Biochemist: The target is a bacterial NIPSNAP domain-containing protein, or possibly one domain of it: MLYLVYRLKLTPAAEADPRAFWNWAQEREKWFYEGLDTVLATRWTVRTVGSDVHTLEHTVTFADEAAWGRYRRRLAERSHDPAWEERRTEQGTWWQILDAALHSDPPVALGFDRPRGE

The starting design is an 85-residue minibinder: VNFRGVRIEVELLDDAPSPDVVALRVTVRGRPYRIEMPGVKSMSEEQVEEMVSSAVGAVFVQSFSADLVEAIVREVLKVVRRFAS

Predicted complex (target, then binder):
Amino acid sequence: MLYLVYRLKLTPAAEADPRAFWNWAQEREKWFYEGLDTVLATRWTVRTVGSDVHTLEHTVTFADEAAWGRYRRRLAERSHDPAWEERRTEQGTWWQILDAALHSDPPVALGFDRPRGE
Amino acid sequence: VNFRGVRIEVELLDDAPSPDVVALRVTVRGRPYRIEMPGVKSMSEEQVEEMVSSAVGAVFVQSFSADLVEAIVREVLKVVRRFAS
């Protein structure tokens, strides 16, 4: 699999009103990823300990390079719609992208999930 | 280069972490971004294009419009292709 990983810093506006930010983020996620069938999963985490506490990590998961390529093509097609593009740029009100990277699975099997009790 | 009033500059860096990595600095509106990607040695022209599109896309697809991202891809390809030949 491939993992597109973003590190995000909240703007002063988002920090001043966290409830509004998280409500916006939830609605944006529904809207942004709607119909992007190449996306297998998304993940969001907040750094609570470490350097740059309260930065966010957002990960988008794809099956392979071909799915990642189709995802970029679909976003390019959407960007020609002025209404979609205007809404996409709203993110600049709430966060700044600090870093972006593409990760792939290691060449050997690593990682496990333990079953949780029901 | 200027793309619709946006200045884009691409520079190959000499501080890549290994011989198998290409390090670039892409400057957009005066703000620099470092891109590191697999080296282009022995890649076909098509493989280089796909790799550059992937690396530039990963860094910029959520930051800039698709037209600007494509312009950055073209500028990066000009630099990388000179190095790969």

What does the site look like?

Structural biologist: All structures and binding effects here are computed, not measured. The target's helices present Arg28, Trp68, Arg72, Ala76, Ser79, His80, Glu85, Arg88 and Gln91, beside strands carrying Leu4, Tyr6 and Gln96 through Leu102. On the binder's first helix, Ser54 hydrogen-bonds to target Trp68, while Gln62 rests against target Tyr6 and hydrogen-bonds to Arg28, Arg88 and Gln91. On its second helix, Ala66 sits against target Ala76.

Biochemist: Each trial is compared with the best design so far, the parent. Tighter or looser binding with leucine in place of the binder's Asp67?

Structural biologist: Neither, really, by prediction, so the parent stays. This second-helix aspartate only grazes target His80, and leucine finds no lasting partner. Binder Arg31 gains contact with target Gln96, and binder Ser63 a backbone hydrogen bond to target Arg88, without evident benefit.

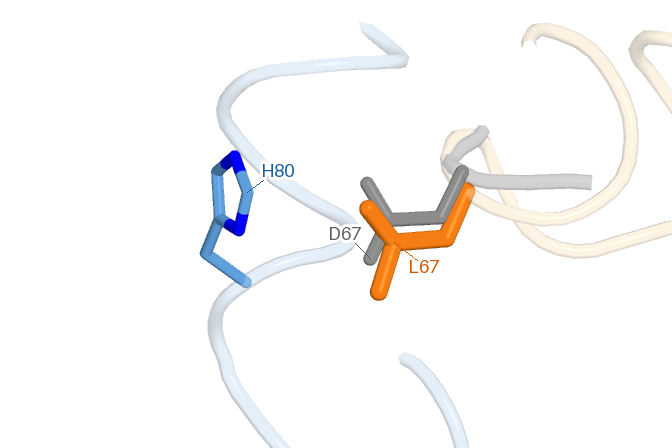
Leucine in place of Asp67 near target His80, with the old side chain gray, the new one orange and target residues blue. Here and below, any dashes link polar atoms that lie close in one sampled model; the text follows the consensus of the predictions, so the two can differ.

Biochemist: Would you expect aspartate in place of Ser53 to help the binder engage the target?

Structural biologist: No, predicted engagement seems unaffected. On the first helix, serine's faint contact with target Arg72 becomes a salt bridge, and binder Ala58 and Ser63 pick up target Trp68 and Arg88, respectively. The cost of taking water away from the charges may cancel their attraction.

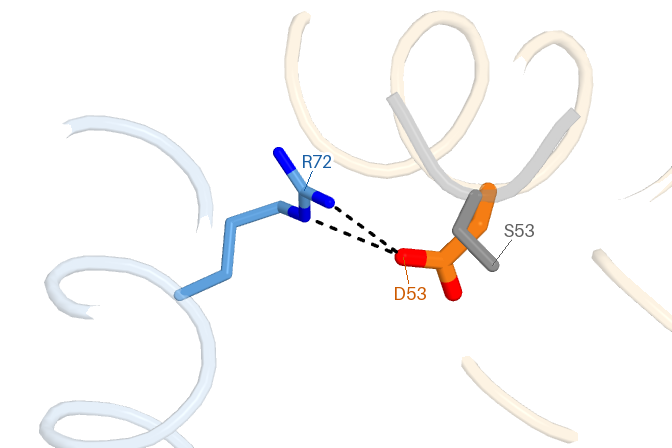
Aspartate in place of Ser53, with target Arg72.

Biochemist: Do histidine in place of Arg31 and leucine in place of Ala58 improve binding?

Structural biologist: No, predicted binding is far worse. In the parent, Arg31 on the fourth strand skims target Gln96 and Ile97, and Ala58 on the first helix lies near target Leu4, Tyr6, Trp68, Ala100 and Leu102. The variant cannot be placed reliably. Leucine may crowd that space, but this trial cannot separate the substitutions.

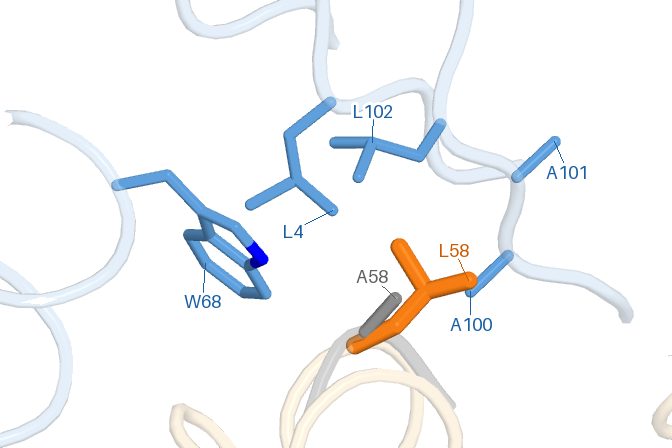
Leucine in place of Ala58, with target Leu4, Trp68, Ala100, Ala101 and Leu102.

Biochemist: Tighter or looser with alanine in place of Asp67?

Structural biologist: Neither, as modelled. The light touch on target His80 goes and binder Arg31 settles against target Gln96. The carboxylate appears to contribute little in this parent.

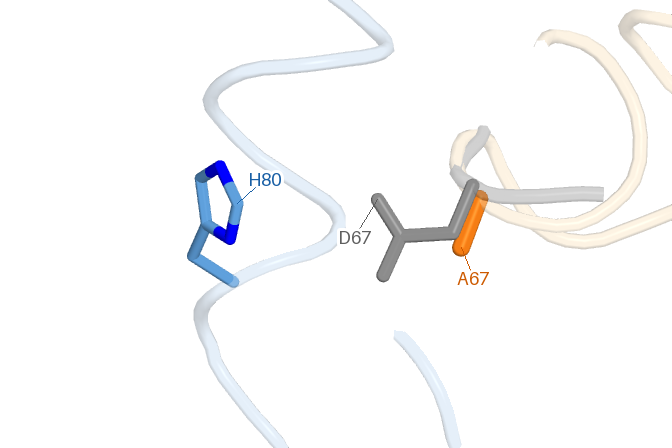
Alanine in place of Asp67, with target His80.

Biochemist: Would you expect glycine in place of Asp67 to help?

Structural biologist: No, computed engagement is about the same. Glycine has no stable target contact, which again suggests that this side chain is dispensable here.

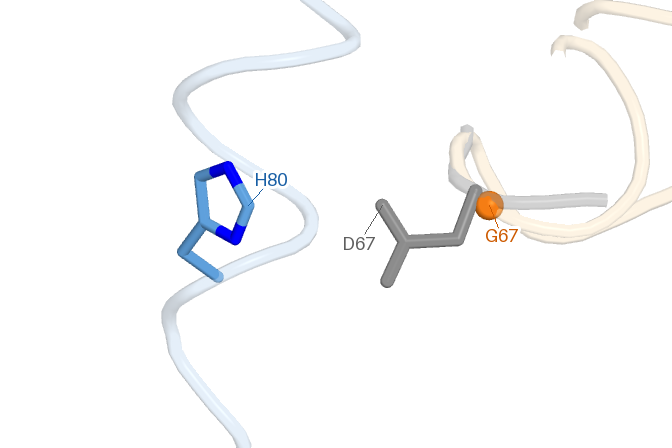
Glycine in place of Asp67, with target His80.

Biochemist: Does binding improve with aspartate in place of Ser53 plus lysine in place of Ser54?

Structural biologist: No, it is predicted to be far worse, and no dependable bound arrangement emerges. The aspartate alone is neutral, which points to the lysine or the combination. A long, positive side chain may be a poor replacement for the small hydroxyl that bonds to target Trp68.

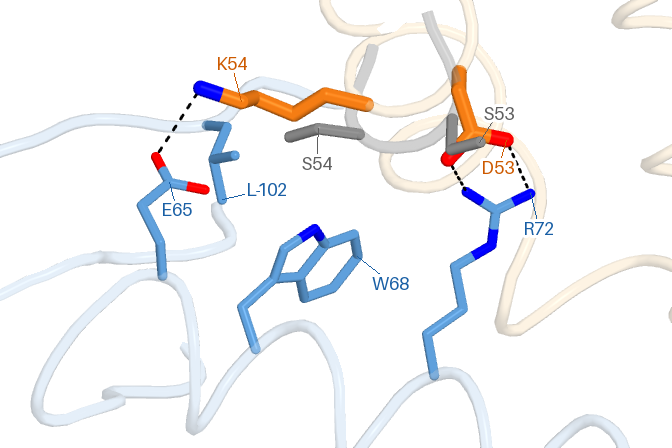
Lysine in place of Ser54 and aspartate in place of Ser53, with target Glu65, Trp68, Arg72 and Leu102.

Biochemist: Tighter or looser with aspartate in place of Ser53 and histidine in place of Asp67?

Structural biologist: Neither, the prediction says. Aspartate again pairs with target Arg72, while histidine makes no persistent contact. Binder Arg31 and Ser63 reach target Gln96 and Arg88, but added contacts need not mean a better design.

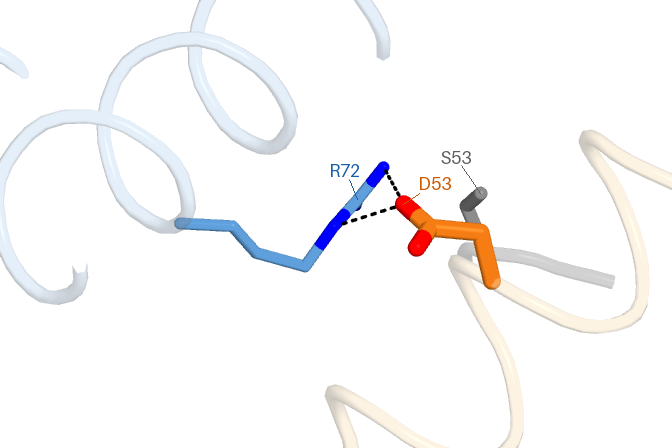
Aspartate in place of Ser53, with target Arg72.

Biochemist: Would you expect asparagine in place of Ser65 and glycine in place of Ala66 to help?

Structural biologist: Yes, they are predicted to help greatly, and this becomes the parent. In the loop between the helices, Ser65 only brushes target Glu85 and Arg88, whereas asparagine's longer amide hydrogen-bonds to Glu85 and the backbone of target Ser79. Glycine trades alanine's contact with target Ala76 for a backbone hydrogen bond to Ser79, perhaps by letting the chain approach more closely.

Elsewhere, binder Arg31 lies against target Gln96 and bonds to the Ile97 backbone, and binder Ala58 meets target Trp68. The credit belongs to the substitutions as a pair.

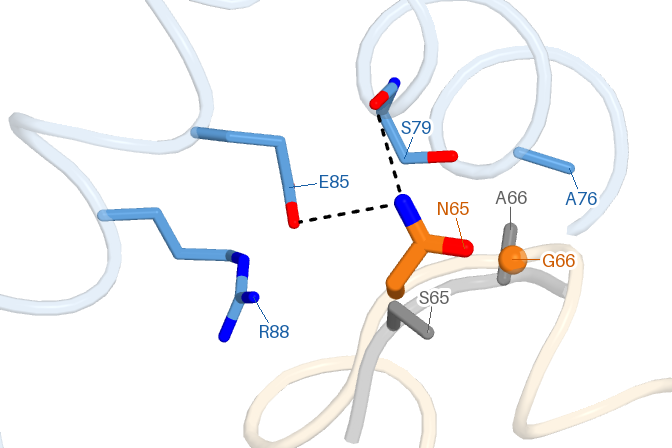
Asparagine in place of Ser65 and glycine in place of Ala66, with target Ala76, Ser79, Glu85 and Arg88.

Biochemist: Do phenylalanine in place of Ala58 and serine in place of Gly66 make it bind better?

Structural biologist: No, modelled binding is far worse, with no trustworthy placement on the target. Both substitutions enlarge small residues that meet target Trp68 and Ser79, so crowding is plausible at either spot.

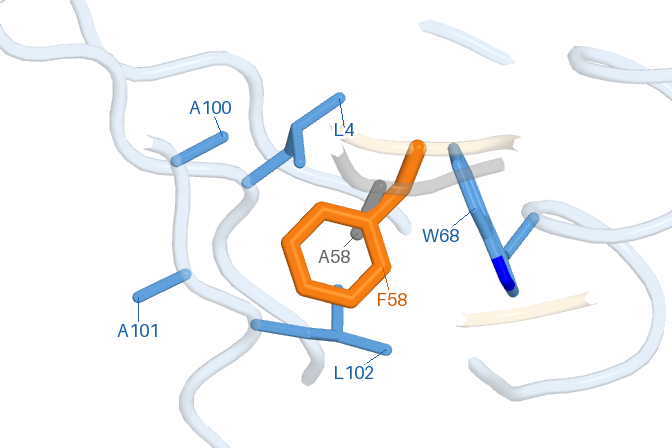
Phenylalanine in place of Ala58, with target Leu4, Trp68, Ala100, Ala101 and Leu102.

Biochemist: Tighter or looser with methionine in place of Val59?

Structural biologist: Tighter, by prediction, and methionine is carried forward. Both side chains just reach target Ala100 from the first helix, so the contacts do not explain the gain. Methionine generally suits a helix better than branched valine, which may matter.

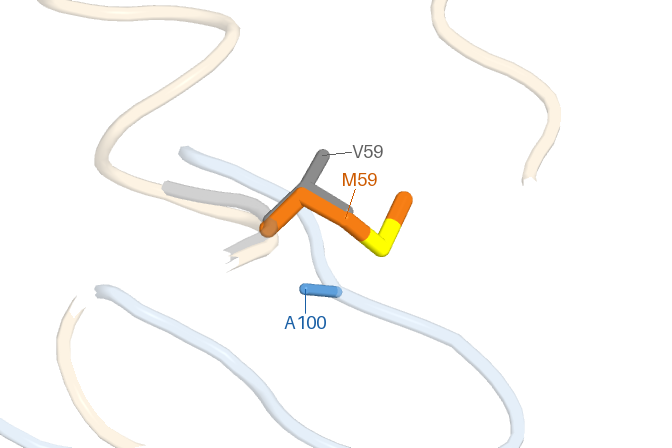
Methionine in place of Val59, with target Ala100.

Biochemist: Would you expect leucine in place of Ala58 to help on its own?

Structural biologist: No, it is expected to hinder engagement severely. Alanine's contact with target Trp68 disappears. Leucine instead presses against target Leu4, Ala100, Ala101 and Leu102, with a backbone hydrogen bond to Tyr6, and binder Gln62 gains one to target Arg88. The bulk may shift the helix out of its preferred seat.

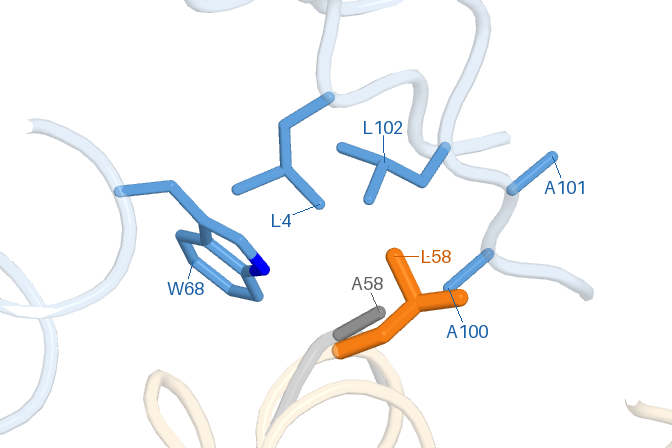
Leucine in place of Ala58, with target Leu4, Trp68, Ala100, Ala101 and Leu102.

Biochemist: Does isoleucine in place of Ala58 improve binding?

Structural biologist: No, predicted binding is worse, though less so than with leucine. Isoleucine keeps target Trp68 and adds Leu4 and Ala101. I infer that this hydrophobic spot comfortably holds little more than a methyl group.

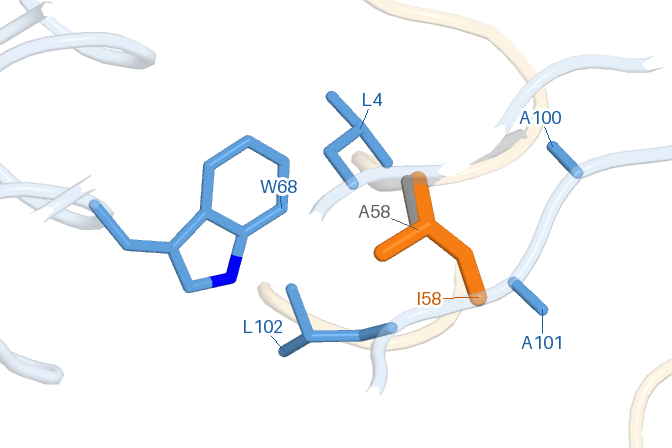
Isoleucine in place of Ala58, with target Leu4, Trp68, Ala100, Ala101 and Leu102.

Biochemist: Tighter or looser with proline in place of Glu50 and glutamate in place of Asp67?

Structural biologist: Looser, as computed. In this parent, Glu50 on the first helix forms a salt bridge with target Arg72, and Asp67 hydrogen-bonds to target His80. Both interactions go, as do binder Asn65's hydrogen bonds to target Ser79 and Glu85. Proline could disturb the helix, or the longer glutamate could unsettle the loop.

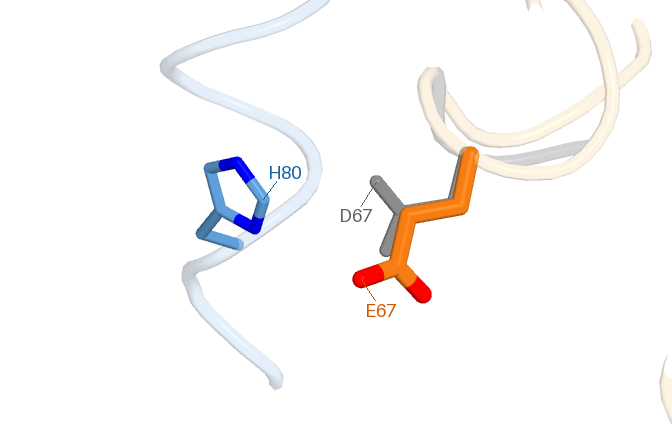
Glutamate in place of Asp67, with target His80.

Biochemist: Would you expect arginine in place of Glu50 to help?

Structural biologist: No, modelled engagement seems unaffected, and glutamate stays. Reversing the charge removes the salt bridge to target Arg72 and leaves no lasting contact. Losing that bridge therefore probably does not explain the previous trial by itself.

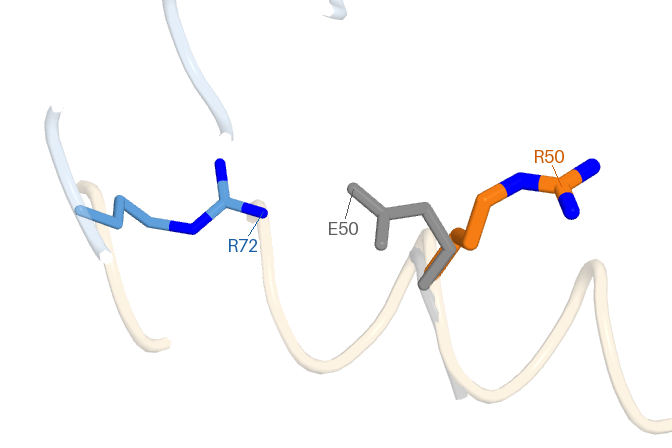
Arginine in place of Glu50, with target Arg72.

Biochemist: Does glutamate in place of Phe64 make it bind better?

Structural biologist: Yes, predicted binding goes up, giving a new parent. Either loop residue only skims target Arg88, so the contacts leave the cause open. A negative charge near arginine, or the removal of a poorly buried aromatic ring, might contribute.

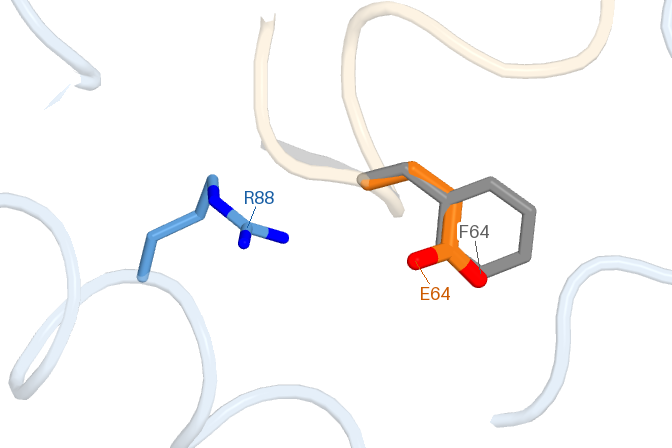
Glutamate in place of Phe64, with target Arg88.

Biochemist: Tighter or looser with histidine in place of Gly66?

Structural biologist: Looser, in the prediction. Histidine leans on target Ala76 and gives up the backbone bond to Ser79. Binder Asn65 loses its own Ser79 bond and its packing against target Glu85, and binder Asp67 loses its bond to target His80. New contacts from binder Ala58 and Met59 to target Leu102 and Asp99 apparently cannot compensate.

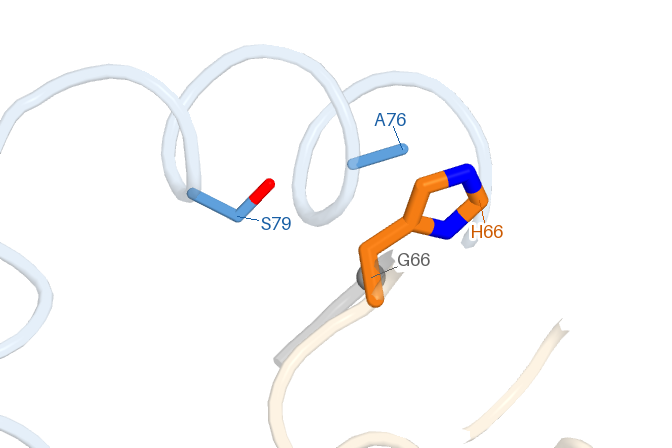
Histidine in place of Gly66, with target Ala76 and Ser79.

Biochemist: Would you expect aspartate in place of Ser53 to help this parent?

Structural biologist: No, predicted engagement is about the same, so serine stays. A glancing contact with target Arg72 once more becomes a salt bridge with no clear return.

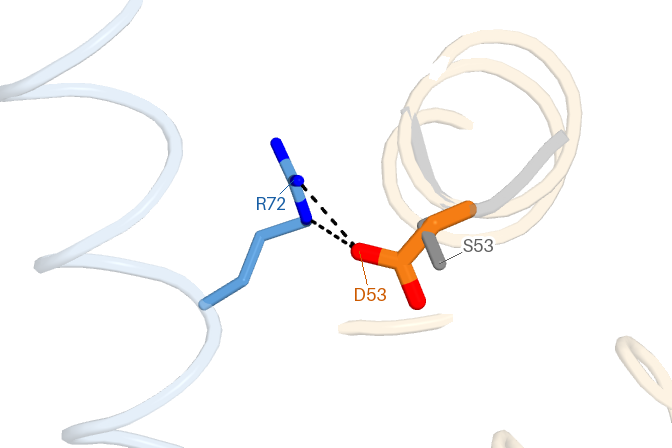
Aspartate in place of Ser53, with target Arg72.

Biochemist: Does threonine in place of Gly66 improve binding?

Structural biologist: No, computed binding is worse. Threonine rests against target Ala76 and Ser79 but lacks glycine's backbone bond, and the losses and gains elsewhere match those with histidine. Such different side chains doing the same thing suggests that bulk here pushes the loop away.

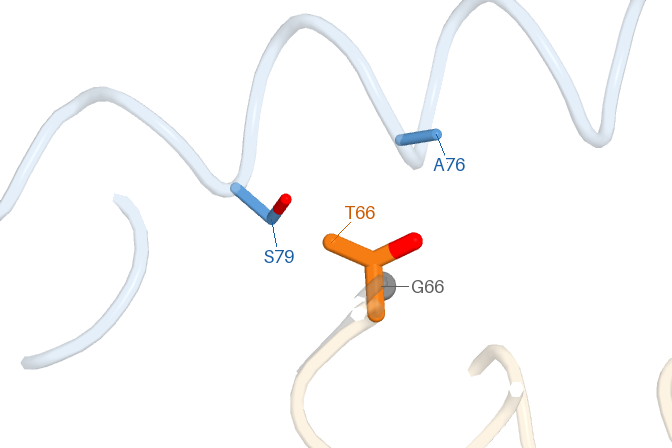
Threonine in place of Gly66, with target Ala76 and Ser79.

Biochemist: Which design is best overall?

Structural biologist: The one with methionine in place of Val59, glutamate in place of Phe64, asparagine in place of Ser65 and glycine in place of Ala66. It is predicted to bind far better than the start, with a confidently modelled interface: VNFRGVRIEVELLDDAPSPDVVALRVTVRGRPYRIEMPGVKSMSEEQVEEMVSSAVGAMFVQSENGDLVEAIVREVLKVVRRFAS

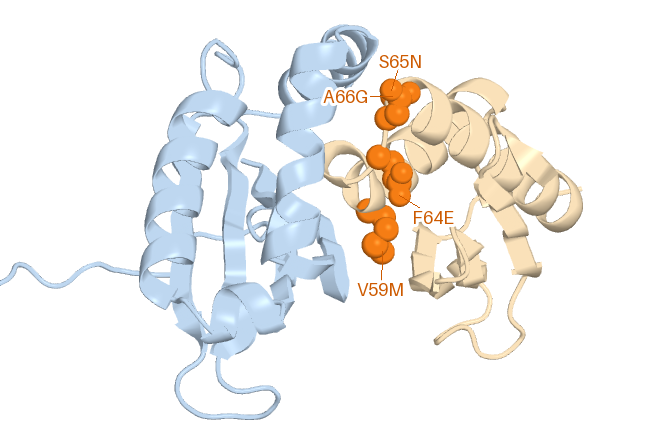
The whole final complex, with the target pale blue, the binder pale orange and side chains that differ from the start as orange spheres.

Biochemist: So what does this target want from a binder?

Structural biologist: The predictions favor a first helix with small residues facing target Trp68: a hydrogen-bonding Ser54 and a compact Ala58. Binder Val61 lies against target Arg72 and Leu75. Binder Gln62 nestles against target Tyr6 and Phe32 and hydrogen-bonds to Arg28, Tyr33, Tyr71 and Gln91, while binder Ser63 makes a backbone bond to target Arg88, though positions 61 to 63 are untested by substitution. Binder Arg31 holds the target strand at Gln96 and Ile97.

They also favor Asn65 followed by Gly66, bonding to target Ser79 and Glu85, with binder Asp67 reaching target His80. Methionine at binder position 59 and glutamate at 64 are preferred for less certain reasons, while salt bridges to target Arg72 offer little. They argue against bulk at binder positions 58 and 66, probably against lysine at 54, and against combining proline at 50 with glutamate at 67.